# Reshaping a minibinder against Yarrowia YALI0C03443p

The target, YALI0C03443p from Yarrowia, possibly one domain of it: MHGRLDNFFAERPYLPHLRSHDNSLTQDAKPTGAPFAPPMDLYDNEKQYLIHLSLPGVFPDDLEVETDADLRLITVKGVFRNPYEDMNENLRINERRSGAFERQIKFPKGTVVEEDNISAKLTNGVLEISLKKVEGKEREVRRIKVECC

The starting 94-residue minibinder: EYDLFDFAEDIFLQVLESLGYNIDEDKDDYDTYFSPQTYYYKDKDGKEYKYKVFQLYIYYNDDDDDDDDKYFLFKMIYNYKQDEILYFELEIRQ

Backbone model:
């Protein structure tokens, strides 16, 4: 379901100018053979966010997990190595991606993203990131006390 | 300051409001998850650029629809170098 960008955004004065029909830069900028973003699942329950990234063949030394508490952001960076680069002239079917990758997760408002609440482990090609939720401060609801005469 | 993730969310919420969803007055009725994909592009001179495809998931709870949460997936291709939205699409699921 594609939006009608030119008409829609032209009637919204505080939106940036959008050029959905700008064709040549978009097509020329499209990556060819570029790294594919690894697939990801996110679970959200009362105790934690649990994130799974499919990272087959990624070494822990090639993997970085970064946080930004102000932006409520976790960034996962790494590289899919190609140990058979010397055989590239013999490559006939190339469905796997290699090279650098980056995935980011920005969490909902009120989420505390701090290193003390985060753990990460890589098992059988799956990176699991756990972000523990901080109790009692996730949401602030202010109640006005009604006094009786 | 306004960051790119908040900018993308604001656009998305305005699109949803224009489609008739009431989401701007009660922010507890939805949760927003951003999962950008980063793509690297090399030009003919070997210079490397990157751009992001934003995938924004909005889980919306209509308080009278007790068993089904609506799920919106917004994809936006943003050209960081030119400060320009190149593509967007919206998918609605239940």
């Amino acid at each position: 379901m594609h939006g009608r960008l030119d008409n829609f955004f032209a009637e919204r004065p505080y939106l940036p100018h959008l050029r959905s029909h700008d064709n040549s830069l978009t097509q020329d900028a499209k990556p060819t053979g570029a790294p594919f973003a690894p697939p990801m699942d996110l679970y959200d329950n009362e105790k934690q966010y649990l994130i799974h990234l499919s990272l087959p063949g990624v070494f822990p030394d090639d993997l970085e997990v970064e946080t930004d508490a102000d932006l409520r952001l976790i960034t996962v960076k790494g590289v899919f190595r190609n140990p058979y680069e010397d055989m590239n002239e013999n490559l006939r079917i190339n469905e796997r991606r290699s090279g650098a990758f980056e995935r980011q997760i920005k969490f909902p408002k009120g989420t505390v993203v701090e290193e003390d609440n985060i753990s990460a482990k890589l098992t059988n090609g799956v990176l699991e990131i756990s972000l523990k939720k901080v109790e009692g401060k996730e949401r602030e609801v202010r109640r006005i006390k009604v006094e009786c005469c | 300051e306004y960051d790119l993730f908040d900018f993308a969310e604001d656009i998305f919420l305005q699109v949803l409001e224009s489609l008739g969803y009431n989401i701007d007055e009660d922010k507890d009725d939805y949760d927003t998850y951003f999962s950008p994909q980063t793509y690297y592009y090399k030009d003919k001179d070997g210079k490397e650029y990157k751009y992001k495809v934003f995938q924004l998931y909005i889980y919306y709870n209509d308080d009278d629809d007790d068993d089904d949460d609506k799920y919106f997936l917004f994809k936006m291709i943003y050209n960081y170098k030119q400060d320009e939205i190149l593509y967007f699409e919206l998918e609605i699921r239940q």

The binder's first strand lies along the target strand running from Glu102 to Lys106, near a greasy patch formed by the target's Leu42, Tyr49 and Pro108. All structures and binding effects here are a model's predictions, presumably reasonable but never measured.

Each mutant is built on and compared with the current lead, initially the starting design. Replacements are always in the binder.

## Tyr39→Phe and Tyr51→Phe

Q: Binder Tyr39 only grazes target Pro35, and Tyr51 has no lasting partner. What if both lose their hydroxyls?

A: Computed binding is about unchanged, so neither replacement is kept. The binder shifts, with Phe39 against target Pro35 and Phe36, and Phe51 against target Pro31, but these contacts bring no evident advantage.

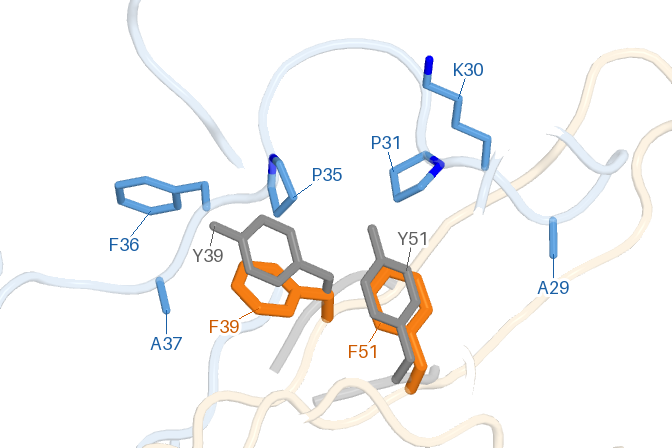
Tyr39→Phe and Tyr51→Phe near target Pro31, Pro35 and Phe36, with old side chains gray, new ones orange and target residues blue. Here and below, any dashes link polar atoms that lie close in one sampled model; some don't hold up in repeat predictions, and the text doesn't count them.

## Tyr33→Phe and Pro36→Gly

Q: Binder Tyr33 sits against target Leu42, Tyr49 and Pro108 and hydrogen-bonds to Asp44. Binder Pro36 touches target Gln104 and hydrogen-bonds through its backbone to Arg103. How do phenylalanine and glycine compare?

A: This mutant is predicted to bind more tightly and becomes the current lead. Phe33 keeps the greasy contacts without the hydrogen bond, while Gly36 pairs backbone to backbone with target Gln104. Proline lacks the amide hydrogen used in strand pairing, so removing it may help, though the two effects are not separated.

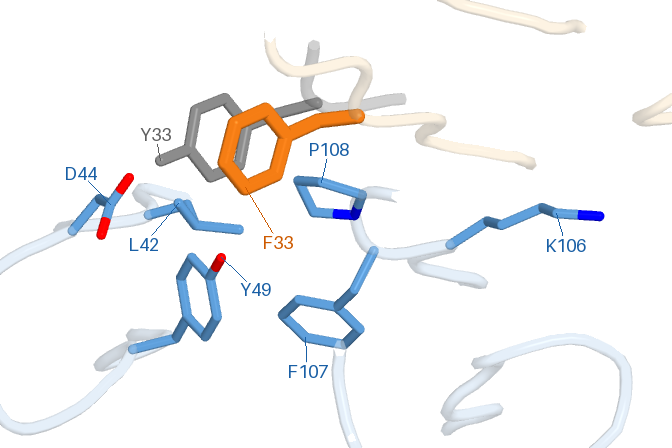
Tyr33→Phe among target Leu42, Asp44, Tyr49 and Pro108.

## Lys75→Tyr and Phe88→Lys

Q: Binder Lys75 has no regular contact, and Phe88 just brushes target Leu18 and Ser20. What comes of tyrosine at 75 and lysine at 88?

A: Computed binding goes up, and both carry forward. Tyr75 nestles against target Phe8, Phe9, Arg12 and Pro13, hydrogen-bonding to the Pro13 backbone, while Lys88 finds no partner. Binder Gln55, Leu73 and Glu91 also gain contacts with those phenylalanines. Covering this aromatic patch plausibly explains the pair's gain.

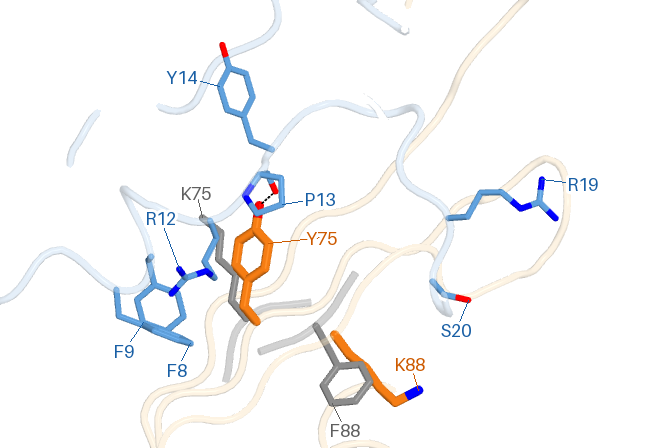
Lys75→Tyr and Phe88→Lys, with target Phe8, Phe9, Arg12 and Pro13.

## Tyr49→His

Q: The binder's Tyr49 makes no consistent contact. Does histidine there matter?

A: The mutant is predicted to bind more weakly and is dropped. His49 also lacks a partner, and binder Tyr51 loses touch with target Pro16. The contacts offer little explanation, so the effect may be indirect.

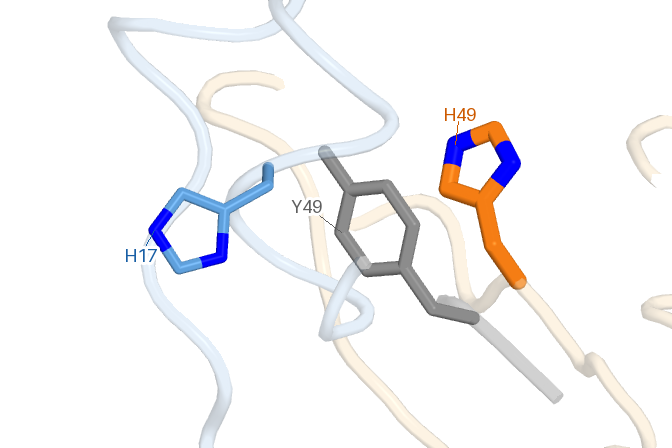
Tyr49→His with target His17.

## Asp6→Ala and Ile77→Val

Q: Binder Asp6 skims target Lys106, and Ile77 rests on target Leu18. What happens when both are trimmed?

A: Computed binding goes down, and the current lead stands. Ala6 loses contact, and Val77 only brushes target Tyr14 and Leu15. Either the missing negative charge or the smaller hydrophobic surface could be responsible.

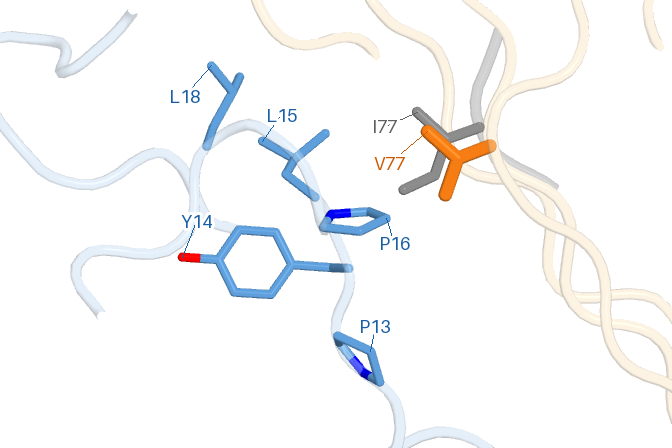
Ile77→Val near target Tyr14, Leu15 and Leu18.

## Gln37→Asp

Q: Binder Gln37 lies against target Ala37 and Arg103. How does aspartate fare?

A: Tighter binding is predicted, and Asp37 is kept. It holds both contacts and adds a salt bridge to target Arg97, while the binder resettles and its Thr38 pairs with the backbone of target Glu102. A negative charge probably suits this spot between arginines.

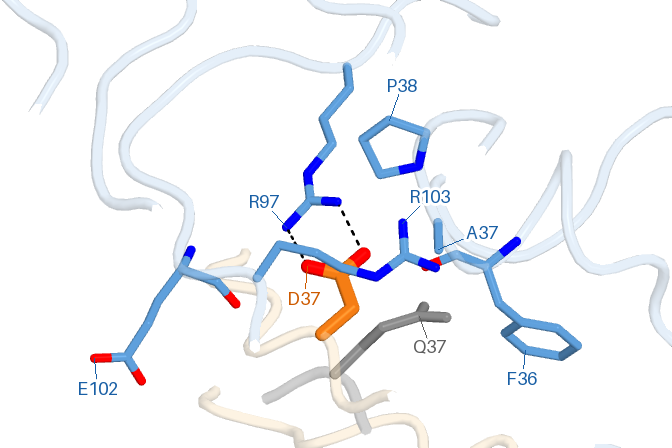
Gln37→Asp with target Ala37, Arg97 and Arg103.

## Phe5→Leu and Tyr40→Leu

Q: Binder Phe5 covers target Leu73, Gln104 and Lys106, while Tyr40 hardly reaches target Ala100. What does leucine do at both?

A: Computed binding goes down sharply, and the mutant is discarded. The model finds no reliable placement for it. Leucine may cover less than Phe5's flat ring, but Tyr40→Leu could matter as much.

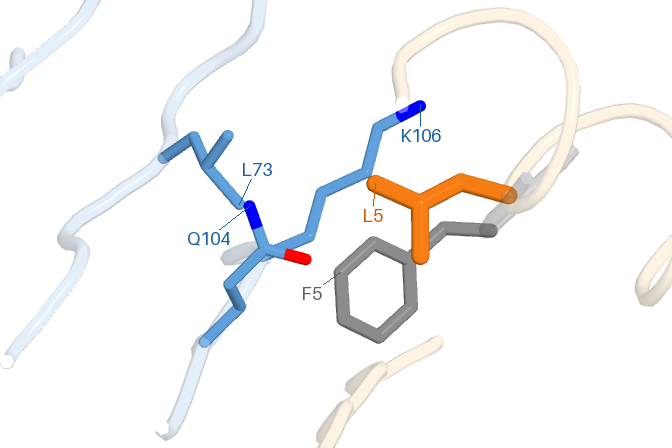
Phe5→Leu with target Leu73, Gln104 and Lys106.

## Glu1→Leu and Gly36→Leu

Q: Binder Glu1 grazes target Leu71, and Gly36 pairs with the backbone of target Gln104. What if each becomes leucine?

A: This mutant is predicted to bind far more weakly, so the current lead stays. With no trustworthy complex to inspect, one guess is that a bulky side chain at 36 disturbs the paired strands.

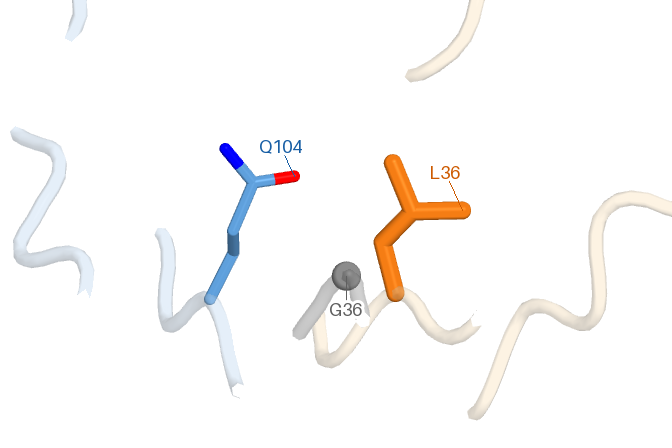
Gly36→Leu beside target Gln104.

## Phe34→Tyr

Q: Binder Phe34 leans on target Lys106 and pairs with its backbone. What does an added hydroxyl do?

A: Computed binding goes down steeply, and the replacement is rejected. Tyr34 keeps both contacts, but the binder moves and its Asp37 loses the salt bridge to target Arg97. The local contacts do not explain so large a drop.

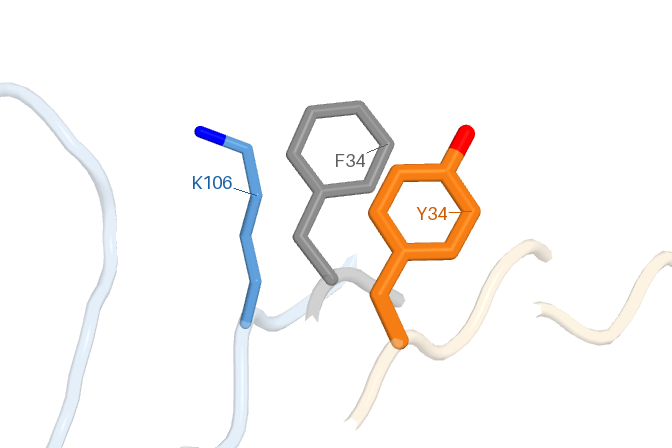
Phe34→Tyr beside target Lys106.

## Ser35→Ile and Tyr39→Phe

Q: Binder Ser35 hydrogen-bonds to target Arg103, and Tyr39 now touches target His17, Leu18 and Arg97. What if both become less polar?

A: The pair is predicted to bind more tightly and enters the current lead. Ile35 lies against target Met40 and Arg103, Phe39 meets target Leu15 and Pro35, and binder Asp37 switches its salt bridge to Arg103. Isoleucine suits strands and offers greasy surface, so it may be the main contributor, though it is not tested alone.

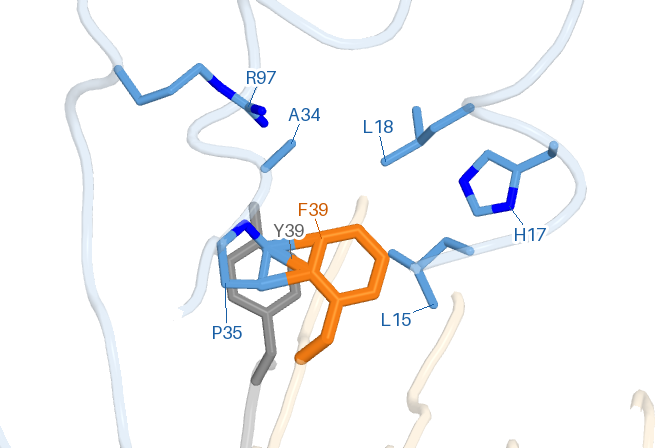
Tyr39→Phe with target Leu15, Leu18, Pro35 and Arg97.

## Asp37→Arg and Tyr59→Leu

Q: Binder Asp37 touches target Ala37 and forms a salt bridge with Arg103, while Tyr59 skims target His2. How do arginine and leucine compare?

A: Much weaker binding is predicted, and neither is kept. No dependable complex emerges. Repulsion between Arg37 and the target's arginines would fit the earlier gain from aspartate, though Leu59 may contribute.

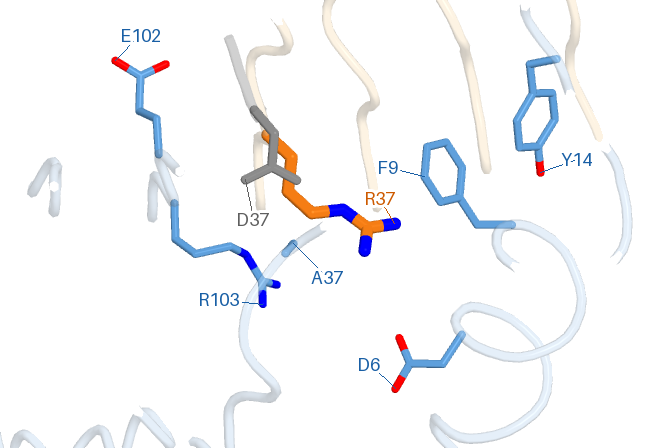
Asp37→Arg with target Ala37, Glu102 and Arg103.

## Tyr57→Trp and Tyr75→Leu

Q: Binder Tyr57 contacts target Leu5, and Tyr75 spans target Phe8, Phe9, Arg12 and Pro13. What if the first becomes tryptophan and the second leucine?

A: Computed binding goes down a long way, leaving the current lead in place. The model cannot settle on a convincing arrangement. Leucine lacks Tyr75's ring and hydrogen-bonding hydroxyl, and tryptophan might crowd its neighbors; either could be the cause.

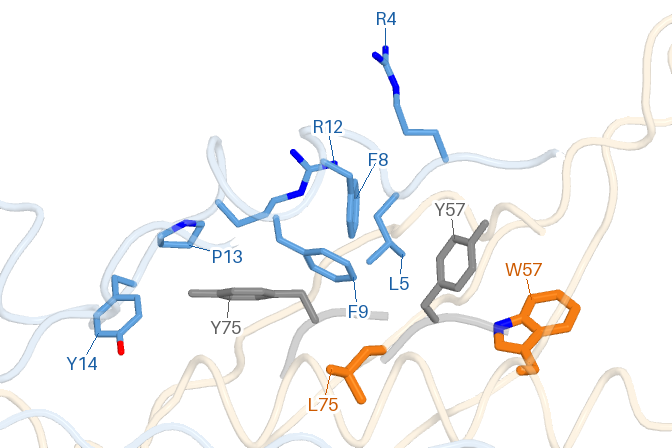
Tyr57→Trp and Tyr75→Leu, laid onto the earlier design's pose, near target Leu5, Phe8, Phe9 and Pro13.

## Ser18→Glu, Phe34→Val and Phe39→Tyr

Q: Binder Ser18 has no lasting partner, Phe34 lies along target Lys106, and Phe39 touches target Leu15 and Pro35. What do glutamate, valine and tyrosine bring?

A: Computed binding goes up, and all three carry forward. Glu18 stays unpartnered. Val34 keeps only the backbone pairing with Lys106, which gains a salt bridge from binder Asp6. Tyr39 adds target Ala34 and Phe36 and hydrogen-bonds to the target's Ala37 backbone. That bond may help, but earlier results at 39 are mixed, and no single replacement can take the credit.

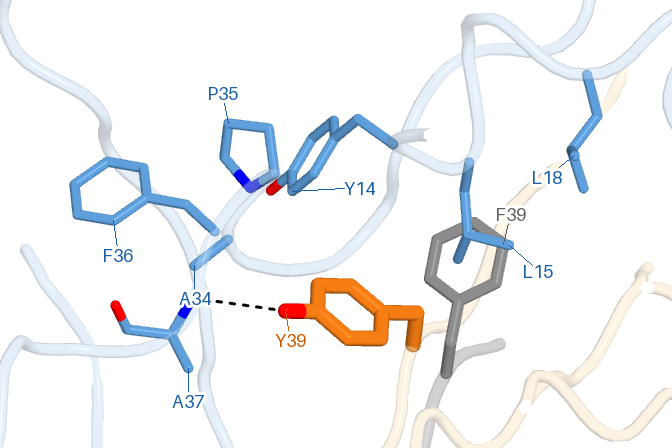
Phe39→Tyr with target Leu15, Ala34, Pro35, Phe36 and Ala37.

## Tyr51→Phe

Q: Binder Tyr51 now rests against target Leu15 and Leu25. What does phenylalanine do in this setting?

A: It is predicted to bind more weakly and is set aside. Phe51 loses its hold, the binder moves, and its Tyr39 and Val53 leave target Leu15. The same replacement was part of a neutral pair earlier, so tyrosine may matter only once it reaches these leucines.

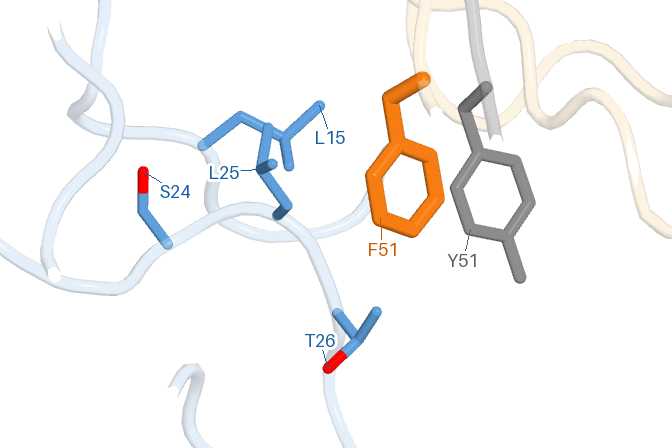
Tyr51→Phe near target Leu15 and Leu25.

## Asp31→Ser and Leu86→Ala

Q: Binder Asp31 touches target Pro108 and sits near the similarly negative Asp44, while Leu86 brushes target Leu18 and Asn23. How do serine and alanine fare?

A: Computed binding goes down, and the current lead holds. Ser31 removes the charge conflict and Ala86 reaches target Leu25, but binder Tyr39 and Tyr51 slip off target Leu15. Those losses may outweigh any electrostatic relief.

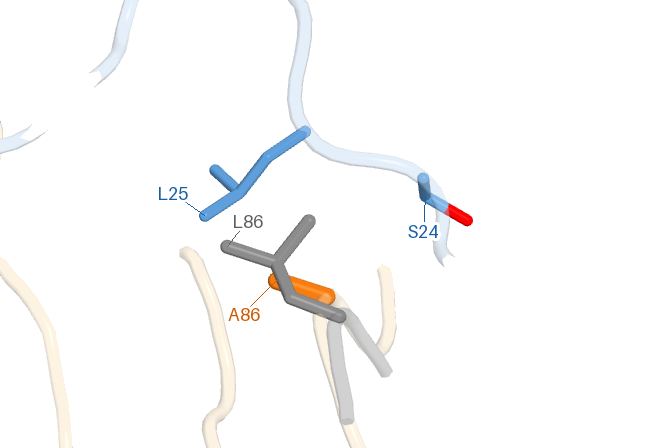
Leu86→Ala near target Ser24 and Leu25, with the old binder laid onto the new pose.

## Phe5→Leu and Tyr41→Lys

Q: Binder Phe5 still covers target Leu73, Gln104 and Lys106, and Tyr41 meets target Leu15, Leu25, Lys30 and Pro31. What happens with leucine at 5 and lysine at 41?

A: Weaker binding is predicted, so both are dropped. Leu5 no longer reaches target Leu73, and Lys41 keeps none of the tyrosine's contacts. Lost aromatic surface at either site is a likely reason.

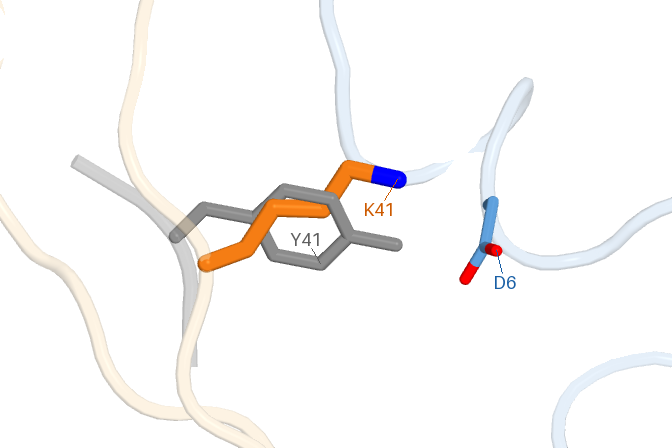
Tyr41→Lys with target Asp6, the old binder laid onto the new pose.

## The final design

The best design overall comes from the Ser18→Glu, Phe34→Val and Phe39→Tyr mutant. It also carries Tyr33→Phe, Ser35→Ile, Pro36→Gly, Gln37→Asp, Lys75→Tyr and Phe88→Lys. It is predicted to bind far more tightly than the start, with a confidently modelled interface.

Its sequence: EYDLFDFAEDIFLQVLEELGYNIDEDKDDYDTFVIGDTYYYKDKDGKEYKYKVFQLYIYYNDDDDDDDDKYFLFYMIYNYKQDEILYKELEIRQ

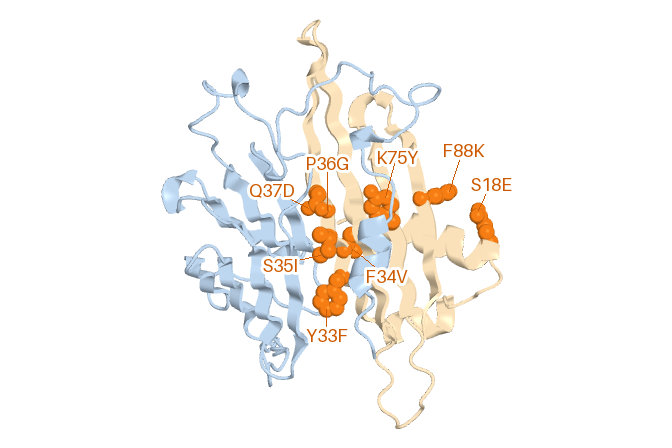
The final complex, with the target pale blue, the binder pale orange and side chains that differ from the start as orange spheres.

## What this target wants

The predictions favor a binder strand whose Val34, Gly36 and Thr38 pair with the backbone of target Lys106, Gln104 and Glu102. Hydrophobic side chains flank that pairing: Phe33 by target Leu42, Tyr49 and Pro108, Ile35 by target Met40, and Phe5 by target Leu73. Acidic binder residues at 3, 6 and 37 complement target Lys106 and Arg103.

They also favor tyrosines facing the target's N-terminal region, with binder Tyr75 over Phe8 and Phe9, and binder Tyr39, Tyr41 and Tyr51 around Leu15.

Tested singly, the binder replacements that lower computed binding are tyrosine at 34, histidine at 49 and, in the final setting, phenylalanine at 51. Evidence from combined replacements also argues, less firmly, against proline or leucine at 36, positive charge at 37, trimming Asp6 or Ile77, and giving up the rings at 5, 41 and 75.